Antibody Fv designs against a Marinobacter lipocalin-like protein

The target is a lipocalin-like protein from an unclassified Marinobacter: MTKFIFALTATLLLTACGSSNIEPFLGTWIEVKDNGYEQMTLTVTKDSSDKVNMLHDRIITKTNVTFLVSDEKLVDLRNDQTKFELDGDYLVTVDADPTRYQKK

The starting Fv, numbered sequentially along each chain: VH: EVQLVESGGGLVQPGGSLRLSCAASGFTLSDYGMHWVRQAPGKGLEWVAYIDPDRGITYYADSVKGRFTISADTSKNTAYLQMNSLRAEDTAVYYCARNPEFDPDKNESFDALEYWGQGTLVTVSS VL: DIQMTQSPSSLSASVGDRVTITCRASQSVKYYLAWYQQKPGKAPKLLIYSADKLQSGVPSRFSGSRSGTDFTLTISSLQPEDFATYYCQQGYDVPWTFGQGTKVEIK

All structures and effects described here are computed predictions rather than measurements.

The predicted verdict on heavy-chain D105→W/F110→P with light-chain D93→N is improved binding. In CDR-H3, W105 rests against target R78, which the aspartate only grazed, while P110 gives up the phenylalanine's packing on target T61. In CDR-L3, D93 formed a salt bridge with target K33 and hydrogen-bonded to the backbone of target Y37 and E38, but it also held a negative charge near the E38 side chain. Neutral N93 hydrogen-bonds to K33 and packs on Y37, plausibly relieving that repulsion. Nearby, heavy-chain Y59 settles against E38, and heavy-chain D111 gains a salt bridge to target R58. The credit cannot be divided among the three substitutions, and all pass into the template, the running best on which further designs are built.

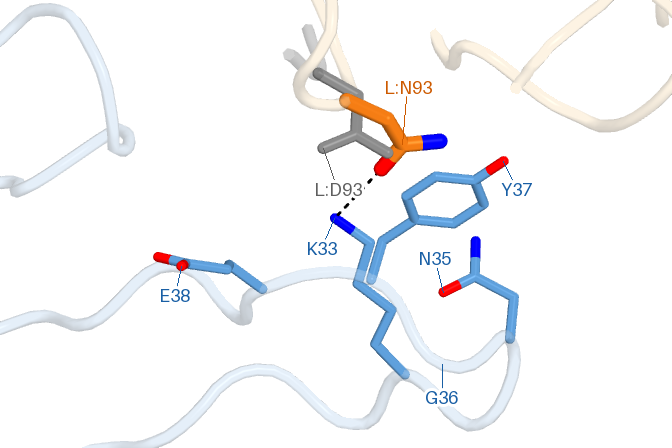
Light-chain D93→N beside target K33, Y37 and E38, with the old side chain gray, the new one orange and target residues blue. In every panel, a dashed line is a polar contact in that particular model; the description keeps to bonds found in a majority of the models.

The model says heavy-chain N107→S leaves the interface with the target about as strong as before. The CDR-H3 asparagine only brushed target R78, and the shorter serine hydrogen-bonds to target D76 and K83. Such bonds at an exposed rim may be worth little more than the bonds to water they replace. The template keeps N107.

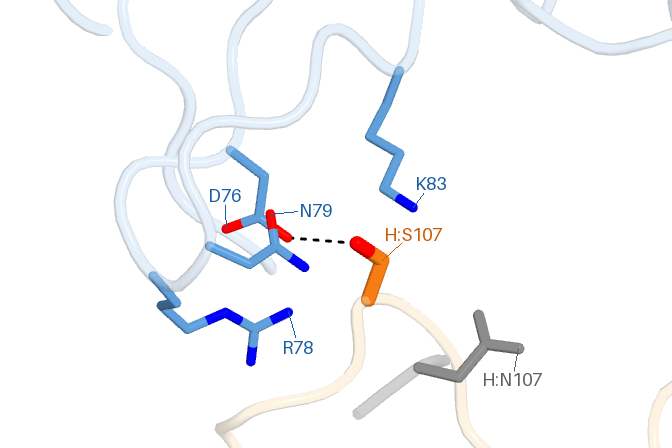
Heavy-chain N107→S with target D76, R78 and K83.

Heavy-chain Y32→L with light-chain N93→D appears highly detrimental to predicted binding. Position 32, in CDR-H1, has no lasting contact with the target as either residue. D93 turns the hydrogen bond to target K33 back into a salt bridge and still packs on target Y37, so the direct contacts do not explain the loss. An acid may be unwelcome in the neighborhood of target E38, or the heavy-chain tyrosine may support the antibody's own loops. Neither substitution is kept.

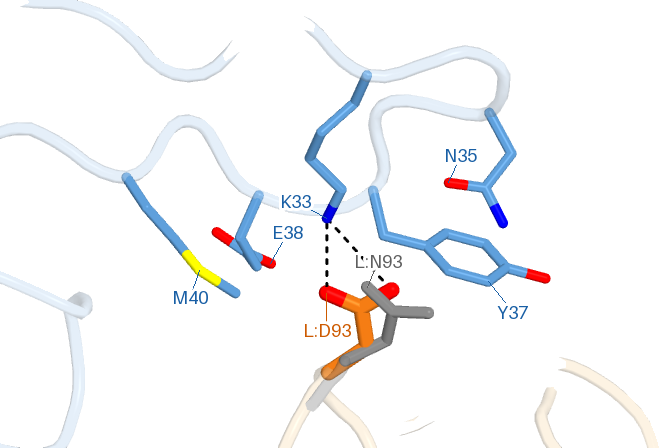
Light-chain N93→D among target K33, Y37 and E38.

For heavy-chain D111→Y, the computed verdict is sharply reduced binding. This CDR-H3 aspartate pairs with target R58 and hydrogen-bonds to target T61. Tyrosine replaces those polar links with packing on target I60 and T61, and the antibody shifts on the target, taking heavy-chain Y59 off target E38 and light-chain Y92 off target M40. The bulky, uncharged ring seems a poor fit for a site that suits a compact acid, and D111 stays.

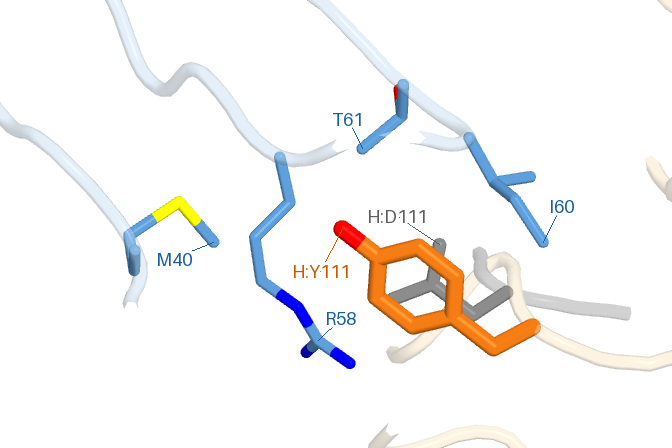
Heavy-chain D111→Y with target R58, I60 and T61.

According to the model, heavy-chain E108→N with light-chain Y31→R/V94→L greatly weakens the interface. In the template, E108 and Y31 lie at the fringe, just reaching target T63 and A96 respectively, while V94 in CDR-L3 packs on target I59 and I60. The design cannot be placed reliably on the target, so its new contacts are unknown. A longer leucine could crowd the two isoleucines, but either charge change could also be responsible. The template is unchanged.

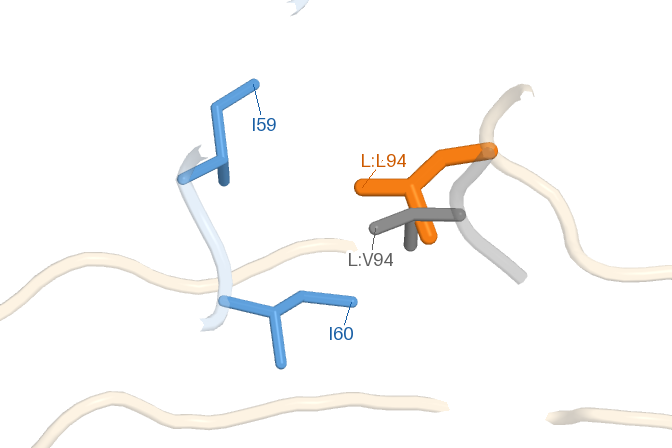
Light-chain V94→L next to target I59 and I60.

Light-chain S28→N looks strongly detrimental to modelled binding. The CDR-L1 serine makes only glancing contact with target D97 in the template, whereas the asparagine forms a hydrogen bond to it. The contacts do not account for the outcome, which shows that an added hydrogen bond need not mean a better interface. S28 is retained.

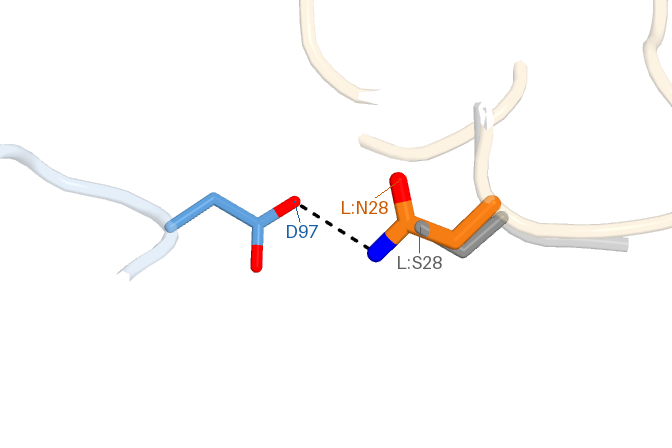
Light-chain S28→N beside target D97.

The prediction for light-chain K30→L is much reduced binding. This CDR-L1 lysine uses its whole length: it packs on target D97 and T99, forms a salt bridge with D97 and hydrogen-bonds to the backbone of target P98. Leucine offers a hydrocarbon surface but neither the charge nor the hydrogen-bond donor, and the design has no dependable binding pose. The lysine probably anchors the light chain to this acidic loop, and it remains in the template.

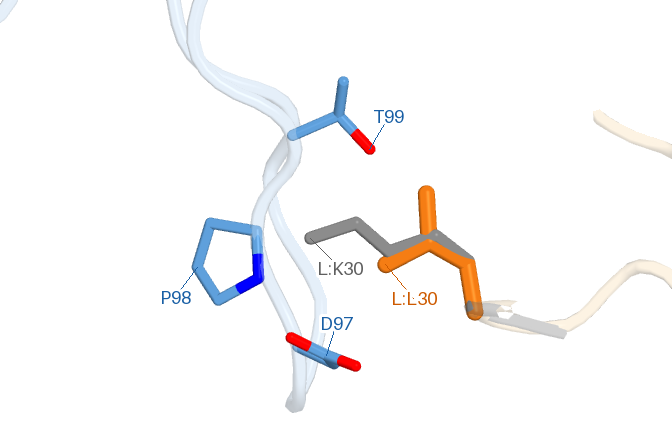
Light-chain K30→L, overlaid on the template's pose, with target D97, P98 and T99.

The model has heavy-chain D103→S/P110→T with light-chain Y32→M weakening the interface severely. D103 had no persistent contact, and S103 only skims target N64. T110 forms hydrogen bonds with the backbone of target K62, including one from its own main chain, where proline has no amide hydrogen to offer. In CDR-L1, however, Y32 lay against target R58, and M32 packs on target T61 instead. Heavy-chain R55 also loses its salt bridge to target D57. An aromatic ring is a good partner for arginine, so its removal may contribute, along with a freer CDR-H3 once the proline is gone. None of the three is carried forward.

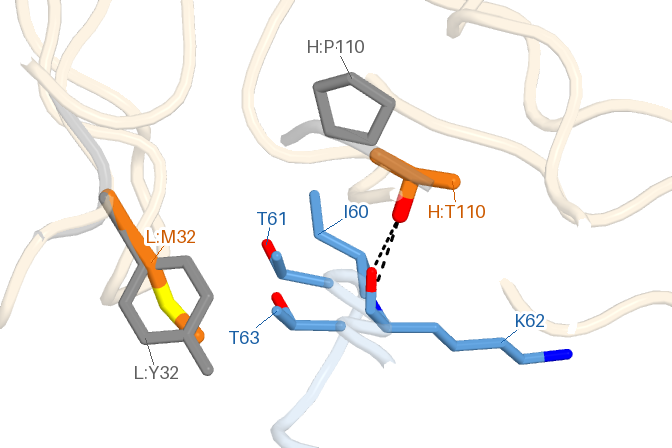
Light-chain Y32→M and heavy-chain P110→T near target I60, T61 and K62, with the template overlaid on the new pose.

Heavy-chain D111→E appears very harmful to predicted binding. Glutamate preserves both the salt bridge to target R58 and the hydrogen bond to target T61, and adds packing on T61. Elsewhere, as with tyrosine at this position, heavy-chain R55 loses its hydrogen bond to the backbone of target I60 and heavy-chain Y59 leaves target E38. The two results suggest that length matters as well as charge, since even one extra methylene seems to disturb how the surrounding loops sit. The template keeps aspartate.

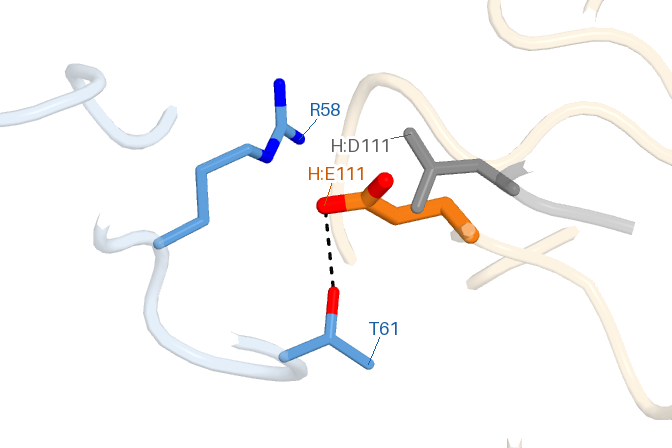
Heavy-chain D111→E with target R58 and T61.

The modelled verdict on light-chain Y31→N/Y32→H is a large loss of binding. Of these CDR-L1 tyrosines, Y31 hardly reaches target A96, while Y32 packs on target R58. With smaller, more polar residues in their place, no trustworthy pose emerges. Losing the broad ring against R58 would fit the earlier result with methionine, although neither design changes Y32 alone. Both tyrosines stay.

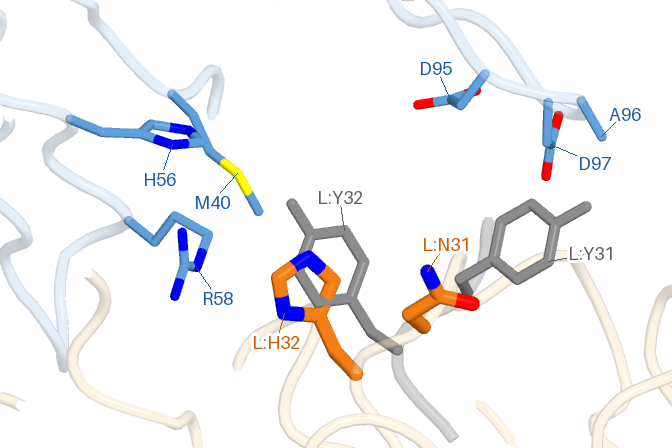
Light-chain Y31→N/Y32→H with target R58, D95, A96 and D97.

The model says heavy-chain R55→T/P110→E with light-chain Y92→G makes the interface far weaker. R55, in CDR-H2, sat close to the like charge of target K62, but also paired with target D57 and hydrogen-bonded to the backbone of target I59 and I60. Y92, in CDR-L3, hydrogen-bonded to target E31 and packed on target K33 and M40. Neither T55 nor G92 keeps a steady hold on the target, E110 merely grazes target T61, and the pose moves. Removing long side chains from both chains at once probably costs more than easing the repulsion with K62 returns. The design is set aside.

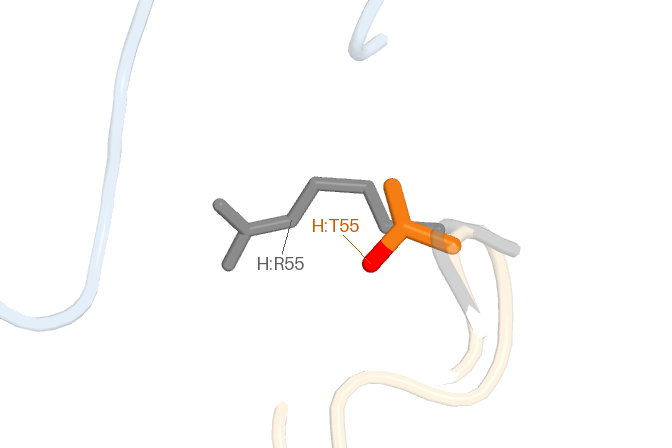
Heavy-chain R55→T, with the template overlaid on the new pose and no target residue near enough to be drawn.

Heavy-chain P104→A/S109→N appears beneficial to predicted binding. Both positions lie in CDR-H3. P104 lightly touched target R78, and A104 lightly touches target N64. S109 made a hydrogen bond through its backbone to target R58, which N109 only brushes in this prediction, while light-chain Y31 gains packing on target D95. These small changes do not clearly explain the gain, though removing the proline may let the loop lie differently along the target. Both substitutions join the template.

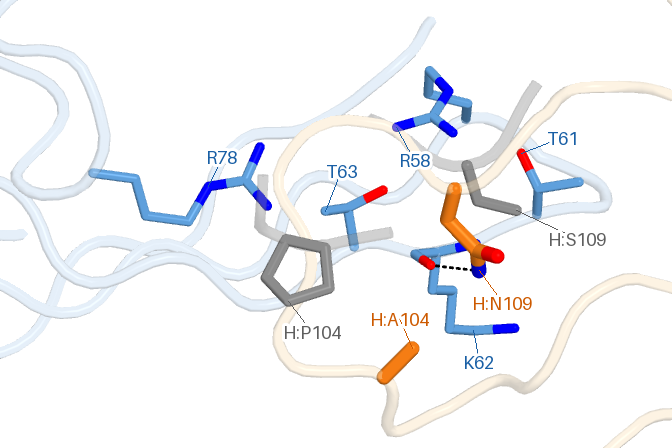
Heavy-chain P104→A/S109→N near target R58, T63 and R78.

For light-chain Q27→Y/W96→S, the predicted verdict is greatly reduced binding. Q27, in CDR-L1, hydrogen-bonded to target N35, and tyrosine only packs against it. W96, in CDR-L3, covered target I60 and T61, whereas serine reaches I60 alone. Heavy-chain Y50 loses its own hold on I60 as well. A plausible reading is that the tryptophan completes a hydrophobic cradle for I60 between the two chains, although the lost bond to N35 may also count. Neither substitution is adopted.

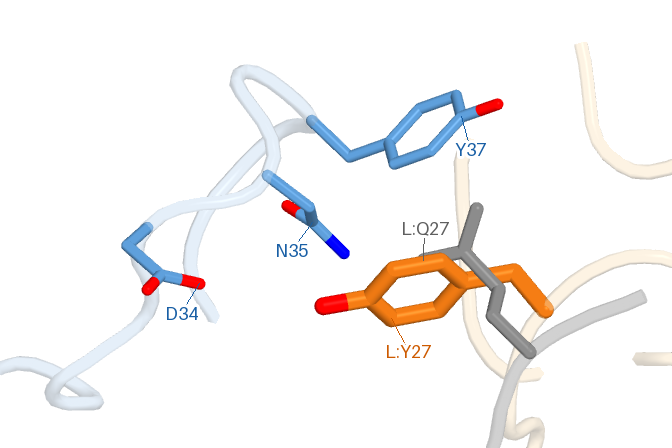
Light-chain Q27→Y beside target D34, N35 and Y37.

In the model, heavy-chain N107→H leaves the strength of the interface essentially intact. Neither asparagine nor histidine holds a steady contact with the target here, and heavy-chain P110 picks up packing on target R58 without evident benefit. The position seems tolerant, and the template stands.

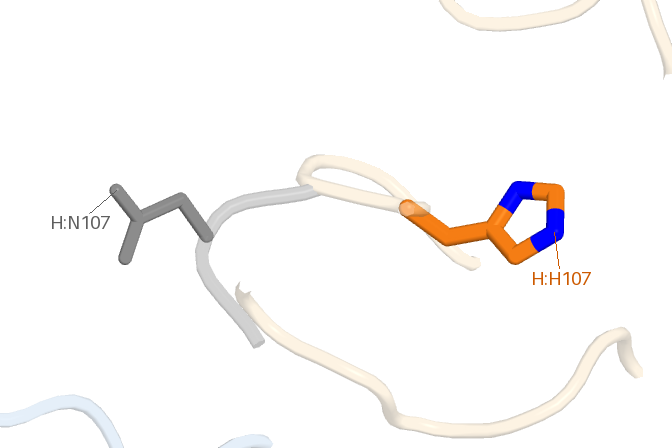
Heavy-chain N107→H, with the template overlaid on the new pose and no target residue within drawing range.

Heavy-chain N107→S, now made in the template carrying A104 and N109, appears beneficial to computed binding. The asparagine had no stable contact, and the serine only just reaches target T63, too little to explain the improvement. Because the same substitution was neutral earlier, its value probably depends on the rest of CDR-H3, whose altered shape may accommodate a small residue better. S107 enters the template.

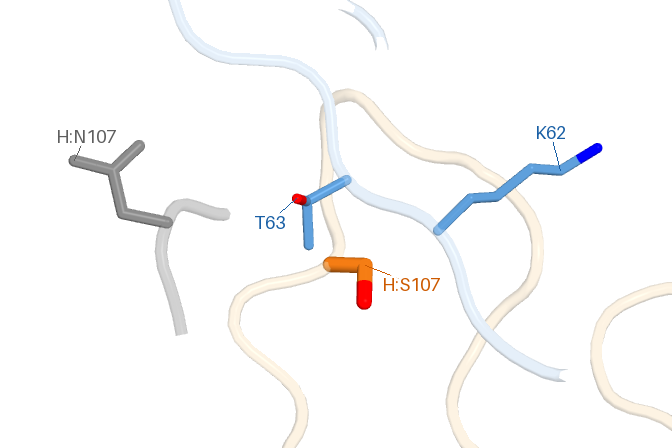
Heavy-chain N107→S near target K62 and T63, with the preceding template overlaid on the new pose.

The computed verdict on light-chain Y92→L is a steep drop in binding. The tyrosine hydrogen-bonds to target E31 and spreads over target E31, K33 and M40. Leucine loses all of this and makes only a main-chain hydrogen bond to target R58. Other light-chain residues also find R58, but light-chain Q27 lets go of target N35 and light-chain K30 of target T99. Hydrophobicity alone seems insufficient at a site suited to a flat ring with a polar tip. Y92 is kept.

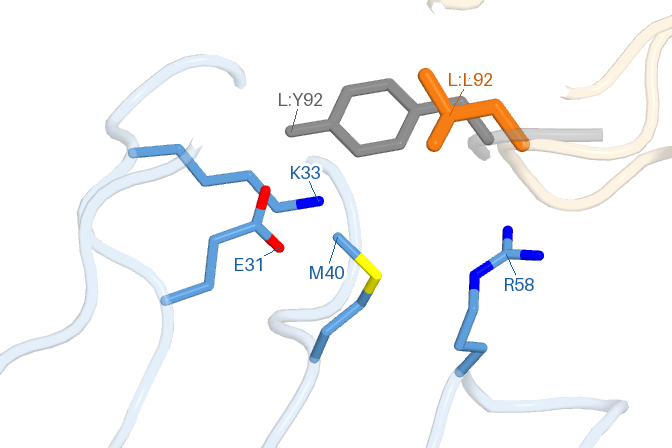
Light-chain Y92→L with target E31, K33, M40 and R58.

The model finds that light-chain K30→E/Y31→F/Y92→F drastically weakens the interface. No reliable pose is obtained, so only the old contacts can guide interpretation. E30 would put a negative charge where lysine paired with target D97. F31 retains the ring that packed on target D95, and F92 retains its ring but lacks the hydroxyl for target E31. The charge reversal is the likeliest cause, given that leucine at position 30 was enough to lose the pose, so little can be concluded about the phenylalanines. The template is unchanged.

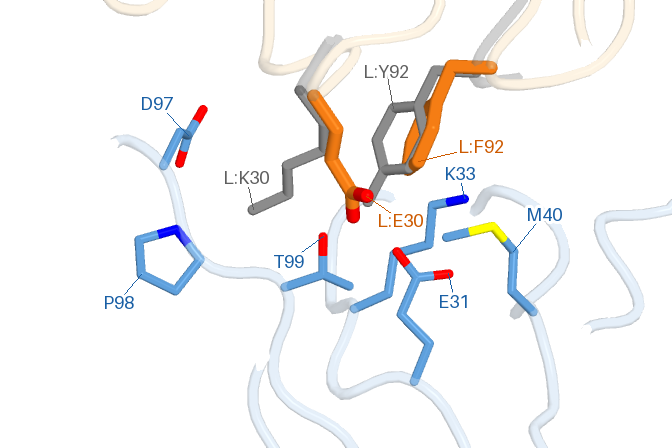
Light-chain K30→E/Y92→F, overlaid on the template's pose, with target E31, K33, M40, D97 and T99.

The best design overall carries heavy-chain P104→A/D105→W/N107→S/S109→N/F110→P and light-chain D93→N. It has a confidently modelled interface and is predicted to bind far better than the starting Fv.

Its sequence is: VH: EVQLVESGGGLVQPGGSLRLSCAASGFTLSDYGMHWVRQAPGKGLEWVAYIDPDRGITYYADSVKGRFTISADTSKNTAYLQMNSLRAEDTAVYYCARNPEFDAWKSENPDALEYWGQGTLVTVSS VL: DIQMTQSPSSLSASVGDRVTITCRASQSVKYYLAWYQQKPGKAPKLLIYSADKLQSGVPSRFSGSRSGTDFTLTISSLQPEDFATYYCQQGYNVPWTFGQGTKVEIK

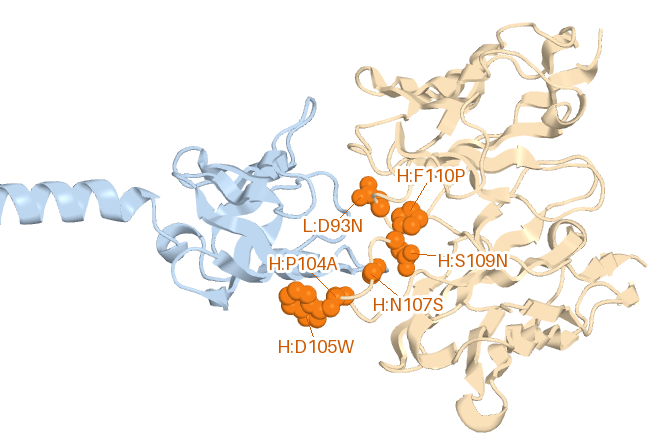
The whole final complex, with the target pale blue, the binder pale orange and the side chains that differ from the start as orange spheres.

For this target, the predictions favor a binder that surrounds the loop from R58 to T61. Heavy-chain D111 supplies a short acid for target R58 and T61, and light-chain Y32 lays a ring against R58. Heavy-chain H35, Y50 and Y59 and light-chain V94 and W96 enclose target I60 with aromatic and aliphatic surfaces. On the flanks, the predictions favor positive charge facing target D97, from light-chain K30 and framework R66, and tyrosine at light-chain 92 across target E31, K33 and M40. The preferred design also has a neutral amide at light-chain 93 for target K33 and a small serine at light-chain 28 beside D97.

The front of CDR-H3 offers the most room for change. In the best design, heavy-chain A104 lies along target K62 to N64 and hydrogen-bonds to N64 backbone to backbone, W105 packs on target N53 and N64, and E108 pairs with target R78, with a small serine favored at 107 in this setting. The predictions argue against enlarging heavy-chain D111 or light-chain S28, removing the charge of light-chain K30, or giving up the ring of light-chain Y92. Less directly, they discourage shrinking light-chain Y32 or W96. A new hydrogen bond or salt bridge is not enough to recommend a substitution, especially when it loosens contacts elsewhere.